Researcher: The target is the redox-sensing transcriptional repressor Rex from Clostridia: MREQALPVREISRQALYRLPFYLSYLKKAEADGVLYISAPKVAADLDLNEVQVRKDIAKVSSCAGKPKIGYETAKLIKDLEKFLGYDNTTDAVVVGVGSLGSSLLHYDGFSECGFRIVAGFDAVNYDEEPFKKEKPVFPMRKLGELCERLKVHMAVIAVPADSAQDVCDELVKSGILAILNFTPVHLTAGPGILIQNMNIASALAVLSSHIRKELL

The starting minibinder is: SPKTPEEREYLMLAQEAIDLLEELFRRAKNADQVMDVINFVFQLEQAIADKDIQLLRNIIKQVRERLAQ

In silico complex, binder last:
């Protein structure tokens, strides 16, 4: 008897990161002509826990799956896209275009998360002729001006640790409202600014500390 | 205080998953691989929050397969 899709606020951050993998898988399955797909099949092909996949799909699907047949692939794709907000792509920039930042600048998978990176900024690794490039890298001094011109409100920070807070502060002054932080620094900003930790080492350190405390 | 066998298994698997993901991250060379590790870390956070031994085993299995490549 469920009438409405679950609101975005009712899904965990962790589930949000799993959903794009389901979407990529389902799009491939649809391209291969698969009309109906089951949670066990998704779990088996992605090498994921079947119970978790069932829970995730149940949270996003507008319709229950058919017994023994599963979910209509095309409809499940649409339900996932709507839940993830992919019908509205948001432009973003990356600051810090070293090895990781360059990879992030050219990473196409962000579009499945509802945004695309349209430009980069770096103190050293910037383009001499940026307007000839699909994904230009500008010098840092242009950050405020170009964020305003590009009307971007989302940014990825991949600068060295000792520059991270200063870059964060400049991004906020430039109208950025959401930051994906790939640096190891705990960034701070005023109210209304979302900062999401994307640094793997710091996340694992927190988990390790928790587990060590539980061990005695 | 002594822990049950199930609690000991959970803690051992959680620590193993952490160690394996640290290694997988150390080997990551591009954004696809970094995002793959990020997604495993979010699954691990869920598994630890729920003390979900089955999810821990699946994470460990998948990360070991990635490391074997």
């Amino acid at each position: 008897m469920r009438e409405q899709a679950l609101p975005v606020r009712e899904i965990s951050r962790q589930a949000l990161y799993r959903l794009p993998f389901y979407l990529s898988y389902l799009k491939k399955a649809e391209a291969d002509g698969v009309l109906y797909i089951s949670a066990p099949k998704v779990a088996a092909d992605l090498d994921l826990n079947e119970v978790q996949v069932r829970k995730d799909i149940a949270k996003v699907s507008s319709c229950a799956g058919k017994p023994k047949i599963g979910y209509e692939t095309a409809k499940l794709i649409k339900d996932l896209e709507k839940f993830l907000g992919y019908d509205n792509t948001t432009d973003a920039v990356v600051v810090g275009v070293g090895s990781l930042g360059s990879s992030l600048l050219h990473y196409d998978g962000f579009s499945e998360c509802g945004f695309r990176i349209v430009a980069g900024f770096d103190a050293v690794n910037y383009d001499e002729e940026p307007f000839k490039k699909e994904k230009p890298v500008f010098p840092m001094r242009k950050l405020g001006e170009l964020c305003e011109r590009l009307k971007v409100h989302m940014a990825v920070i991949a600068v060295p640790a000792d520059s991270a807070q200063d870059v964060c502060d400049e991004l906020v002054k430039s109208g950025i409202l959401a930051i994906l932080n790939f640096t190891p620094v705990h960034l701070t900003a005023g109210p209304g600014i979302l900062i999401q930790n994307m640094n793997i080492a710091s996340a694992l350190a927190v988990l390790s500390s928790h587990i060590r405390k539980e061990l005695l | 205080s002594p822990k049950t066998p199930e609690e000991r298994e959970y803690l051992m698997l959680a620590q193993e998953a952490i160690d394996l993901l640290e290694e997988l991250f150390r080997r990551a060379k591009n954004a696809d691989q970094v995002m793959d590790v990020i997604n495993f870390v979010f699954q691990l956070e869920q598994a630890i929050a729920d003390k979900d031994i089955q999810l821990l085993r699946n994470i460990i299995k998948q990360v070991r397969e990635r490391l074997a490549q």

Modeller: All structures and binding effects here are computed, not measured.

Researcher: Is the binder likely to gain or lose affinity with p.Phe25Trp/p.Glu45Leu/p.Glu65Asp?

Modeller: Likely to lose a great deal. Phe25 in helix 1 originally rests on target Ile200, and Glu45 in helix 2 on target Leu207, while Glu65 has no stable contact. The variant has no reliable pose, so the cause is unclear.

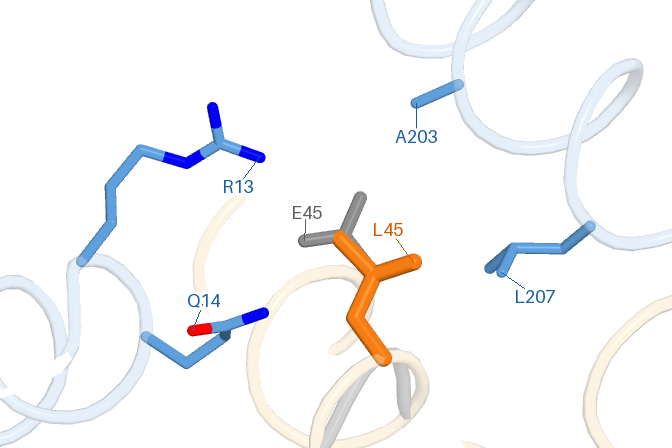
p.Glu45Leu overlaid on the earlier pose near target Ala203 and Leu207, with the old side chain gray, the new orange and target residues blue. Only one of the repeated predictions is pictured each time, with dashes for its possible hydrogen bonds; some don't hold up in repeat predictions, and the text doesn't count them.

Researcher: Does p.Glu22Trp/p.Phe25His/p.Phe42Gln compromise binding relative to the starting design?

Modeller: No, it's a predicted improvement and becomes the incumbent, the best design so far. Glu22 in helix 1 touches only target Leu204, whereas Trp22 also covers Ala201, and its broad ring plausibly suits that nonpolar patch. His25 keeps target Ile200, position 42 stays peripheral, and the binder's Ala31 backbone gains a hydrogen bond to target Ser103.

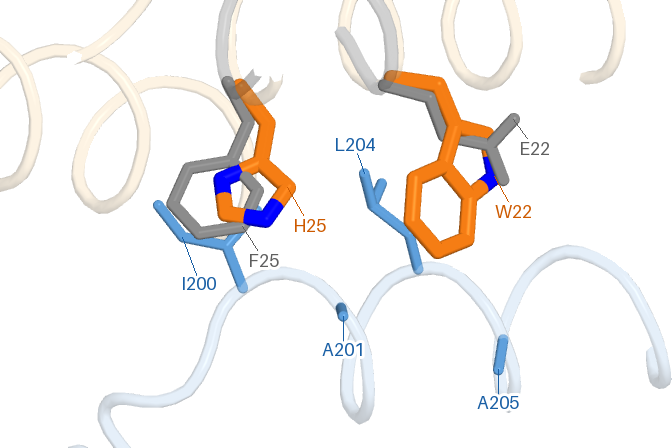
p.Glu22Trp/p.Phe25His beside target Ile200, Ala201 and Leu204.

Researcher: Any binding penalty from p.Ile18Leu/p.Val34Met/p.Ile38Arg?

Modeller: Yes, a predicted penalty. Leu18 keeps the same partners and Met34 adds target Ile200. Arg38 in helix 2, however, trades target Phe182 and Met198 for a hydrogen bond to the Asn197 backbone, bringing charge to a greasy site. The bond to target Ser103 also disappears.

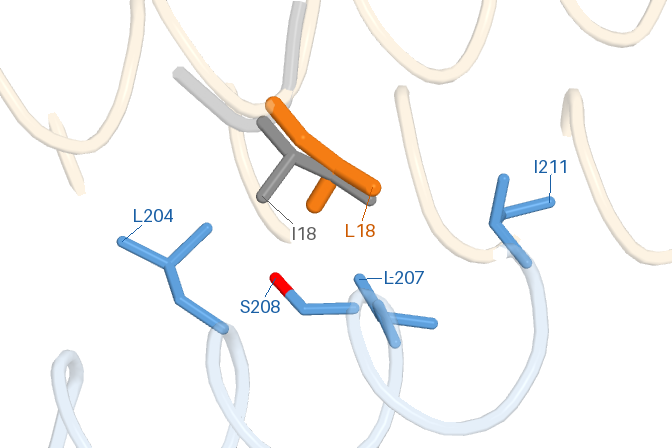
p.Ile18Leu beside target Leu207, Ser208 and Ile211.

Researcher: Does p.Leu11Thr/p.Leu21Gln/p.Ile38Lys leave binding intact?

Modeller: No, it impairs predicted binding. In helix 1, the shorter Thr11 keeps target Leu215 but loses Ile211 and Glu214, and Gln21 sets a polar group against target Leu204. Lys38 bonds to the target's Asn197 backbone but leaves Phe182. All three sacrifice hydrophobic character, a plausible shared cost.

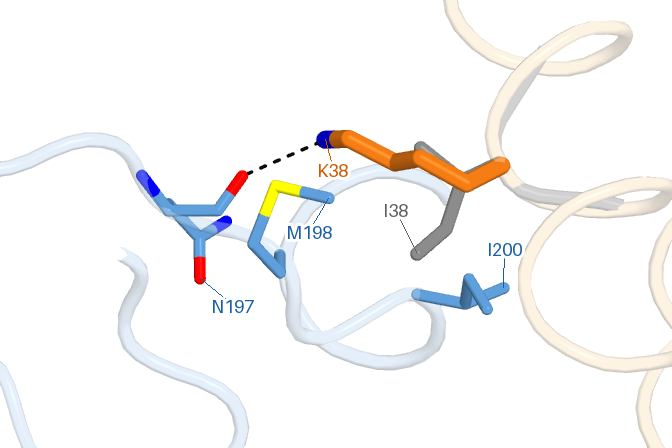
p.Ile38Lys near target Asn197, Met198 and Ile200, with the old binder overlaid on the new pose.

Researcher: Assess whether p.Lys3Arg/p.Leu11Phe/p.Leu21Phe/p.Ile48Arg gains or loses affinity.

Modeller: It likely loses heavily, although Arg3 in the opening loop adds a salt bridge to target Glu214. Both phenylalanines keep their partners, though the rings may fit less well. Arg48 in helix 2 abandons target Leu207 and Ile211 for His210, perhaps because charge suits that nonpolar pair poorly.

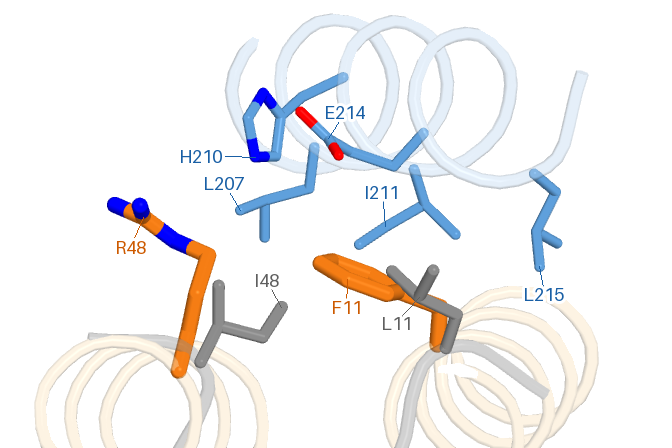
p.Leu11Phe/p.Ile48Arg near target Leu207, His210, Ile211 and Leu215, with the old binder overlaid.

Researcher: Does p.His25Met/p.Asn30Leu/p.Val37Met/p.Ile38Met compromise binding?

Modeller: Yes, by the prediction. Met25 adds target Ala201, Leu30 still only grazes target Ser103, and Met37 stays on target Ile200. Met38 loses target Phe182, and its flexible chain may fill the site less well than branched isoleucine.

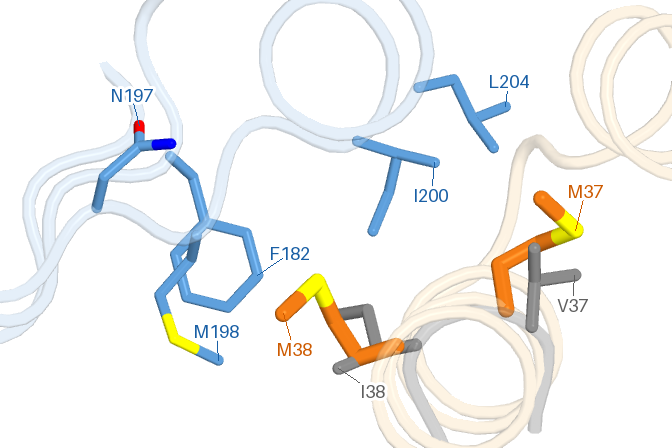
p.Val37Met/p.Ile38Met near target Phe182, Met198 and Ile200.

Researcher: Any penalty from p.Asp32Lys/p.Val37Ile/p.Ala49Arg?

Modeller: None; it's a predicted bonus, and this is the new incumbent. Along helix 2, position 32 stays on target Tyr107, 37 stays on target Ile200, and 49 remains off the interface. Longer side chains may cover those two partners better, but the contacts don't explain the gain.

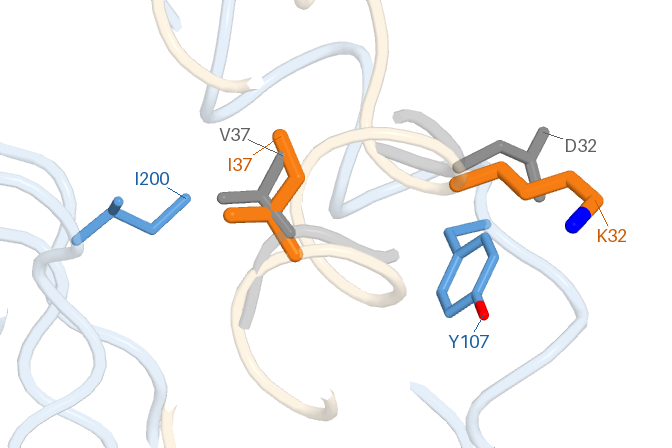
p.Asp32Lys/p.Val37Ile against target Tyr107 and Ile200.

Researcher: Is binding intact after p.Lys3Phe/p.Leu21Met/p.Gln42His?

Modeller: No, it's predicted to weaken. Phe3 keeps target Leu215, but its ring cannot make lysine's hydrogen bond to the Glu214 backbone. Met21 remains on target Leu204, and His42 loses a marginal contact with target Gln196.

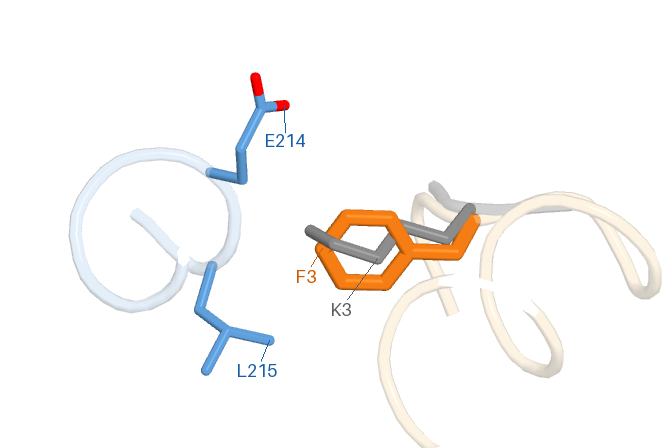
p.Lys3Phe near target Glu214 and Leu215, with the old binder overlaid.

Researcher: Is affinity likely to rise or fall with p.Trp22Arg/p.Lys32Asp/p.Arg49Ala?

Modeller: Likely to fall. Arg22 keeps target Leu204 but loses Ala201 and sits near Arg212, where like charges may repel. The bond to target Ser103 goes too. The other two mutations undo part of the earlier winning round, so Arg22 cannot take all the blame.

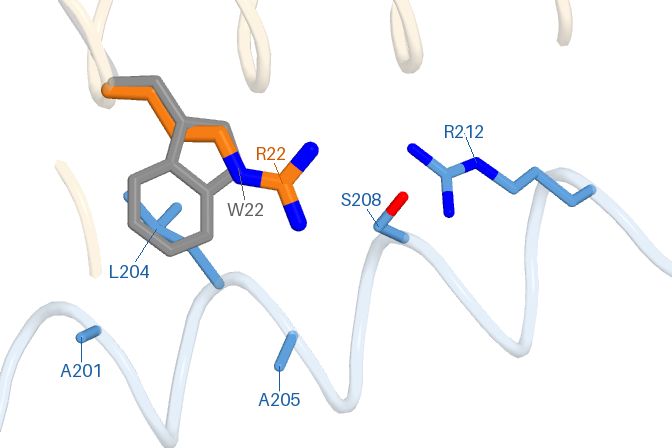
p.Trp22Arg near target Ala201, Leu204 and Arg212.

Researcher: Does p.Leu11Ile/p.Ala31Met/p.Val34Trp/p.Ile38Tyr compromise the incumbent's binding?

Modeller: Yes, the modelled binding is weaker. Ile11 loses target Ile211, and Met31 in helix 2 loses the backbone bond to target Ser103. Trp34 gains target Phe182 and Met198, but the binder's Met35 loses both, suggesting that the ring displaces its neighbour. Tyr38 bonds to target Gln196 while leaving Phe182.

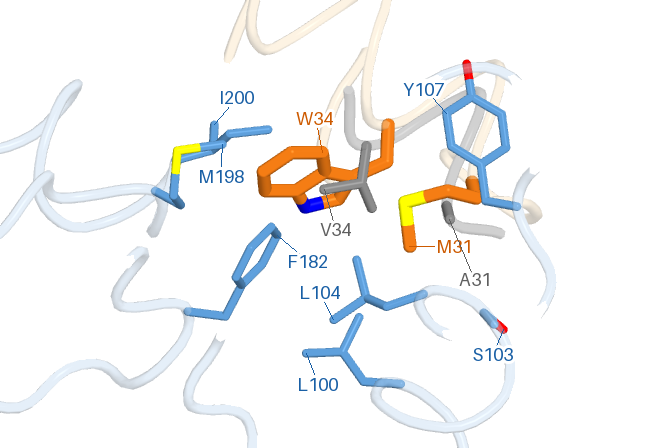
p.Ala31Met/p.Val34Trp near target Ser103, Tyr107, Phe182 and Met198.

Researcher: Any binding cost to p.Lys3Trp/p.Trp22Val/p.His25Val/p.Val34Tyr?

Modeller: Yes, a predicted cost. Tyr34 adds target Leu100 and Phe182, plus hydrogen bonds to the Met198 and Ile200 backbones, and Val25 retains target Ile200. But Trp3 loses the bond to target Glu214 and the small Val22 no longer reaches target Ala201, which may outweigh those additions.

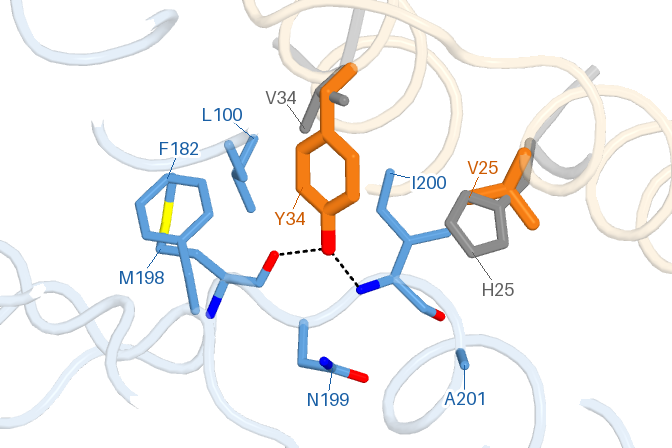
p.His25Val/p.Val34Tyr near target Leu100, Phe182, Met198 and Ile200.

Researcher: Does binding survive p.Gln15Arg/p.Met35Gln/p.Ile48Val intact?

Modeller: No, it's predicted to suffer badly, with no dependable pose. In the incumbent, Gln15 only brushes the target, Ile48 meets target Leu207 and Ile211, and Met35 nestles among target Tyr107, Phe110, Phe182 and Met198. A polar amide in that aromatic cluster is a reasonable suspect.

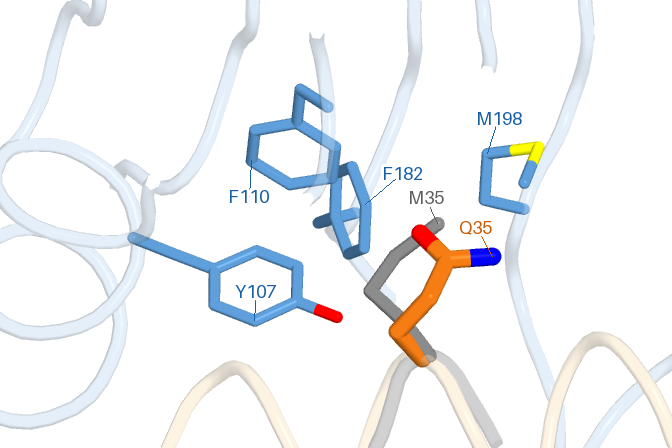
p.Met35Gln with target Tyr107, Phe110, Phe182 and Met198.

Researcher: Assess the affinity of p.Glu7Asp/p.Asp36Glu/p.Val41Ile/p.Gln43Met.

Modeller: It likely gains, and takes over as incumbent. Val41 in helix 2 touches only target Leu204, while Ile41, one carbon larger, also reaches Ile200 and Ala203. Better filling is a plausible cause, since the other three positions make no lasting contact. The binder's Pro2 takes over target Leu215 as Lys3 disengages, and Ile48 loses target Leu207.

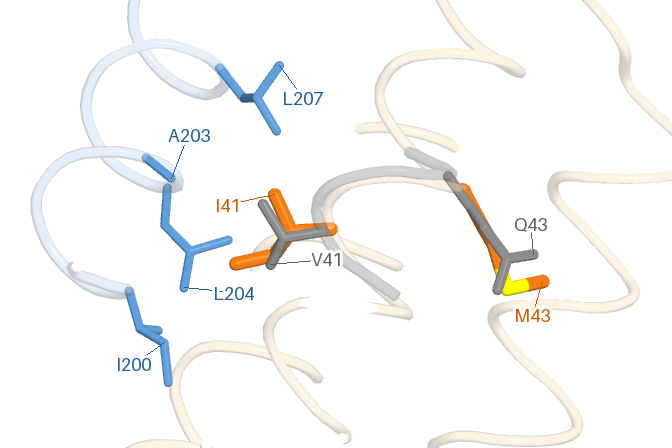
p.Val41Ile/p.Gln43Met, with target Ile200, Ala203 and Leu204.

Researcher: Does p.Pro2Ile/p.Ala14Gly/p.Glu45Asp compromise binding?

Modeller: No, it's predicted to roughly match the incumbent, which stays. Ile2 lets go of target Leu215, and Gly14 in helix 1 scarcely reaches target Ile211, so these small contacts seem dispensable. Asp45 keeps both the negative charge and target Leu207.

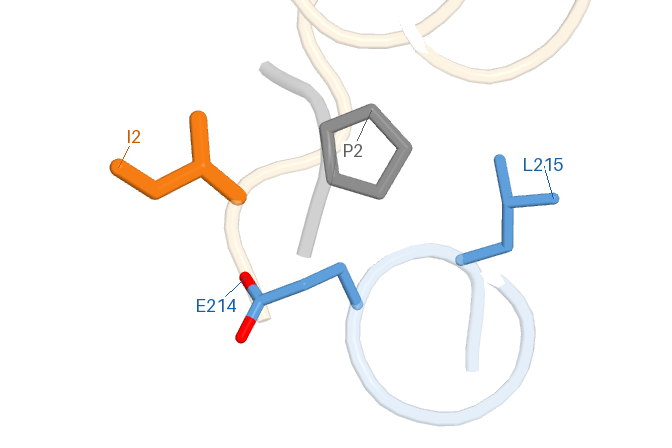
p.Pro2Ile near target Glu214 and Leu215.

Researcher: Any penalty from p.Ala14Leu/p.Ile38Val/p.Ile48Val?

Modeller: None predicted, and no bonus either, so the incumbent stands. Leu14 stays on target Ile211, Val38 keeps target Met198 but loses Ile200, and Val48 shifts from target Ile211 to His210. A new bond from the binder's Tyr10 to that histidine may compensate. Tolerance of Val48 here adds to the suspicion of Gln35 earlier.

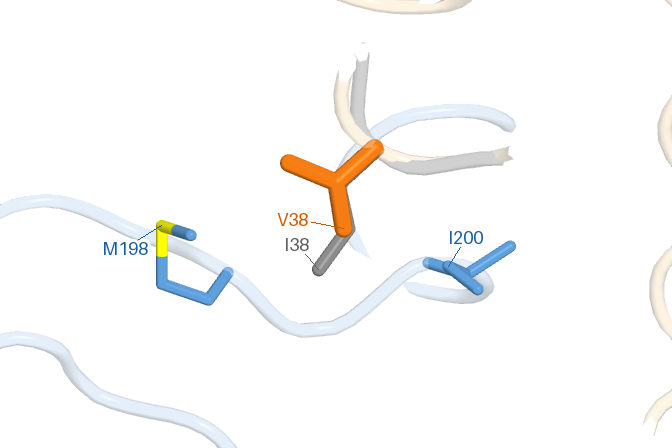
p.Ile38Val near target Met198 and Ile200, with the old binder overlaid.

Researcher: Does p.Lys32Phe/p.Ile41Leu/p.Glu45Gln leave binding intact?

Modeller: No, predicted binding drops sharply. All three keep their target partners: Tyr107 for Phe32, Ile200, Ala203 and Leu204 for Leu41, and Leu207 for Gln45. Changed branching or lost charges might matter, but the contacts offer no explanation.

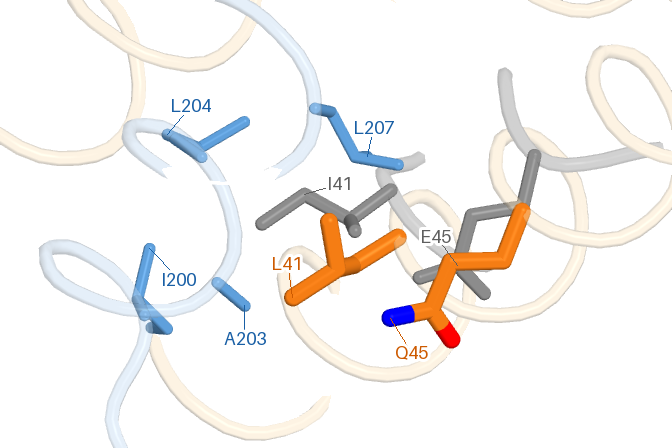
p.Ile41Leu/p.Glu45Gln near target Ile200, Ala203, Leu204 and Leu207.

Researcher: Is p.Leu11Met/p.Ala31Leu/p.Ile37Val likely to gain or lose affinity?

Modeller: Likely to lose substantially. Met11 drops target Ile211, while Val37 keeps target Ile200. Leu31, like methionine before it, loses the backbone bond to target Ser103, perhaps because bulk holds the helix away. The binder's Val34 also loses target Phe182 and Ile200.

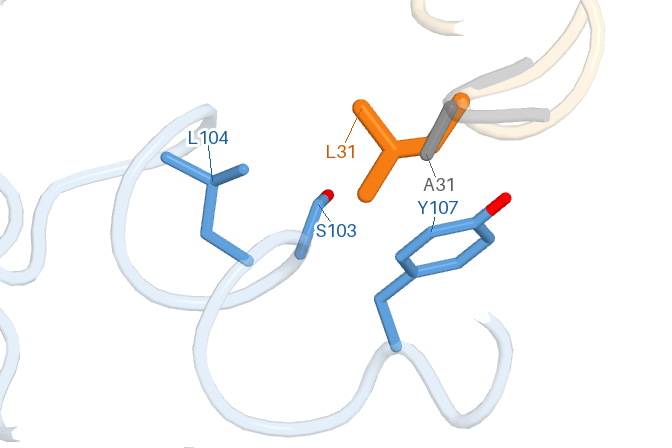
p.Ala31Leu near target Ser103, Leu104 and Tyr107, with the old binder overlaid.

Researcher: Which design is best overall?

Modeller: The one combining p.Glu22Trp/p.Phe25His/p.Phe42Gln, p.Asp32Lys/p.Val37Ile/p.Ala49Arg and p.Glu7Asp/p.Asp36Glu/p.Val41Ile/p.Gln43Met. It's predicted to bind far better than the start, with a confidently modelled interface.

Its sequence is: SPKTPEDREYLMLAQEAIDLLWELHRRAKNAKQVMEIINFIQMLEQAIRDKDIQLLRNIIKQVRERLAQ

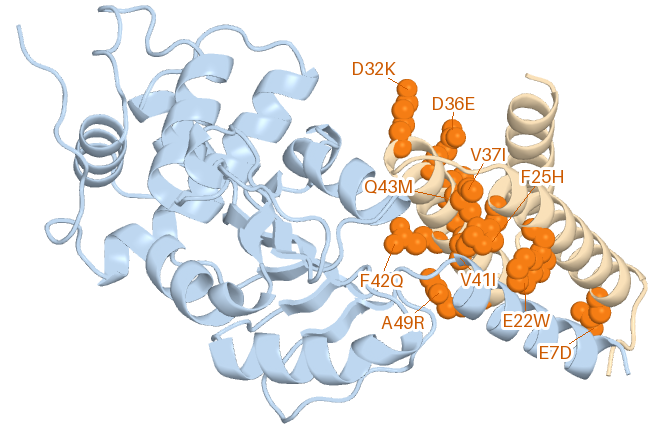
The final complex, with the target pale blue, the binder pale orange and side chains that differ from the start as orange spheres.

Researcher: What does this target want from a binder?

Modeller: The predictions favor two helices presenting well-fitted, mostly nonpolar side chains, though no mutation appears alone, so individual preferences are inferences. On helix 1, they favor Leu11 against target Ile211 and Leu215, Ile18 against target Leu207, and Leu21 with a broad ring at 22 over target Leu204.

On helix 2, they favor a small residue at 31, with its backbone near target Ser103, and methionine at 35 in the target's aromatic cluster. Branched valine or isoleucine suits 34, 37, 38 and 41 around target Ile200, and 48 near target Ile211. Position 45 does best acidic, for reasons the contacts don't reveal.

The predictions disfavor bulk at 31 and 34, positive charge at 22, 38 and 48, and polar replacements at 11, 21 and 35. Variants that gain a hydrogen bond or salt bridge while giving up hydrophobic packing generally fare worse.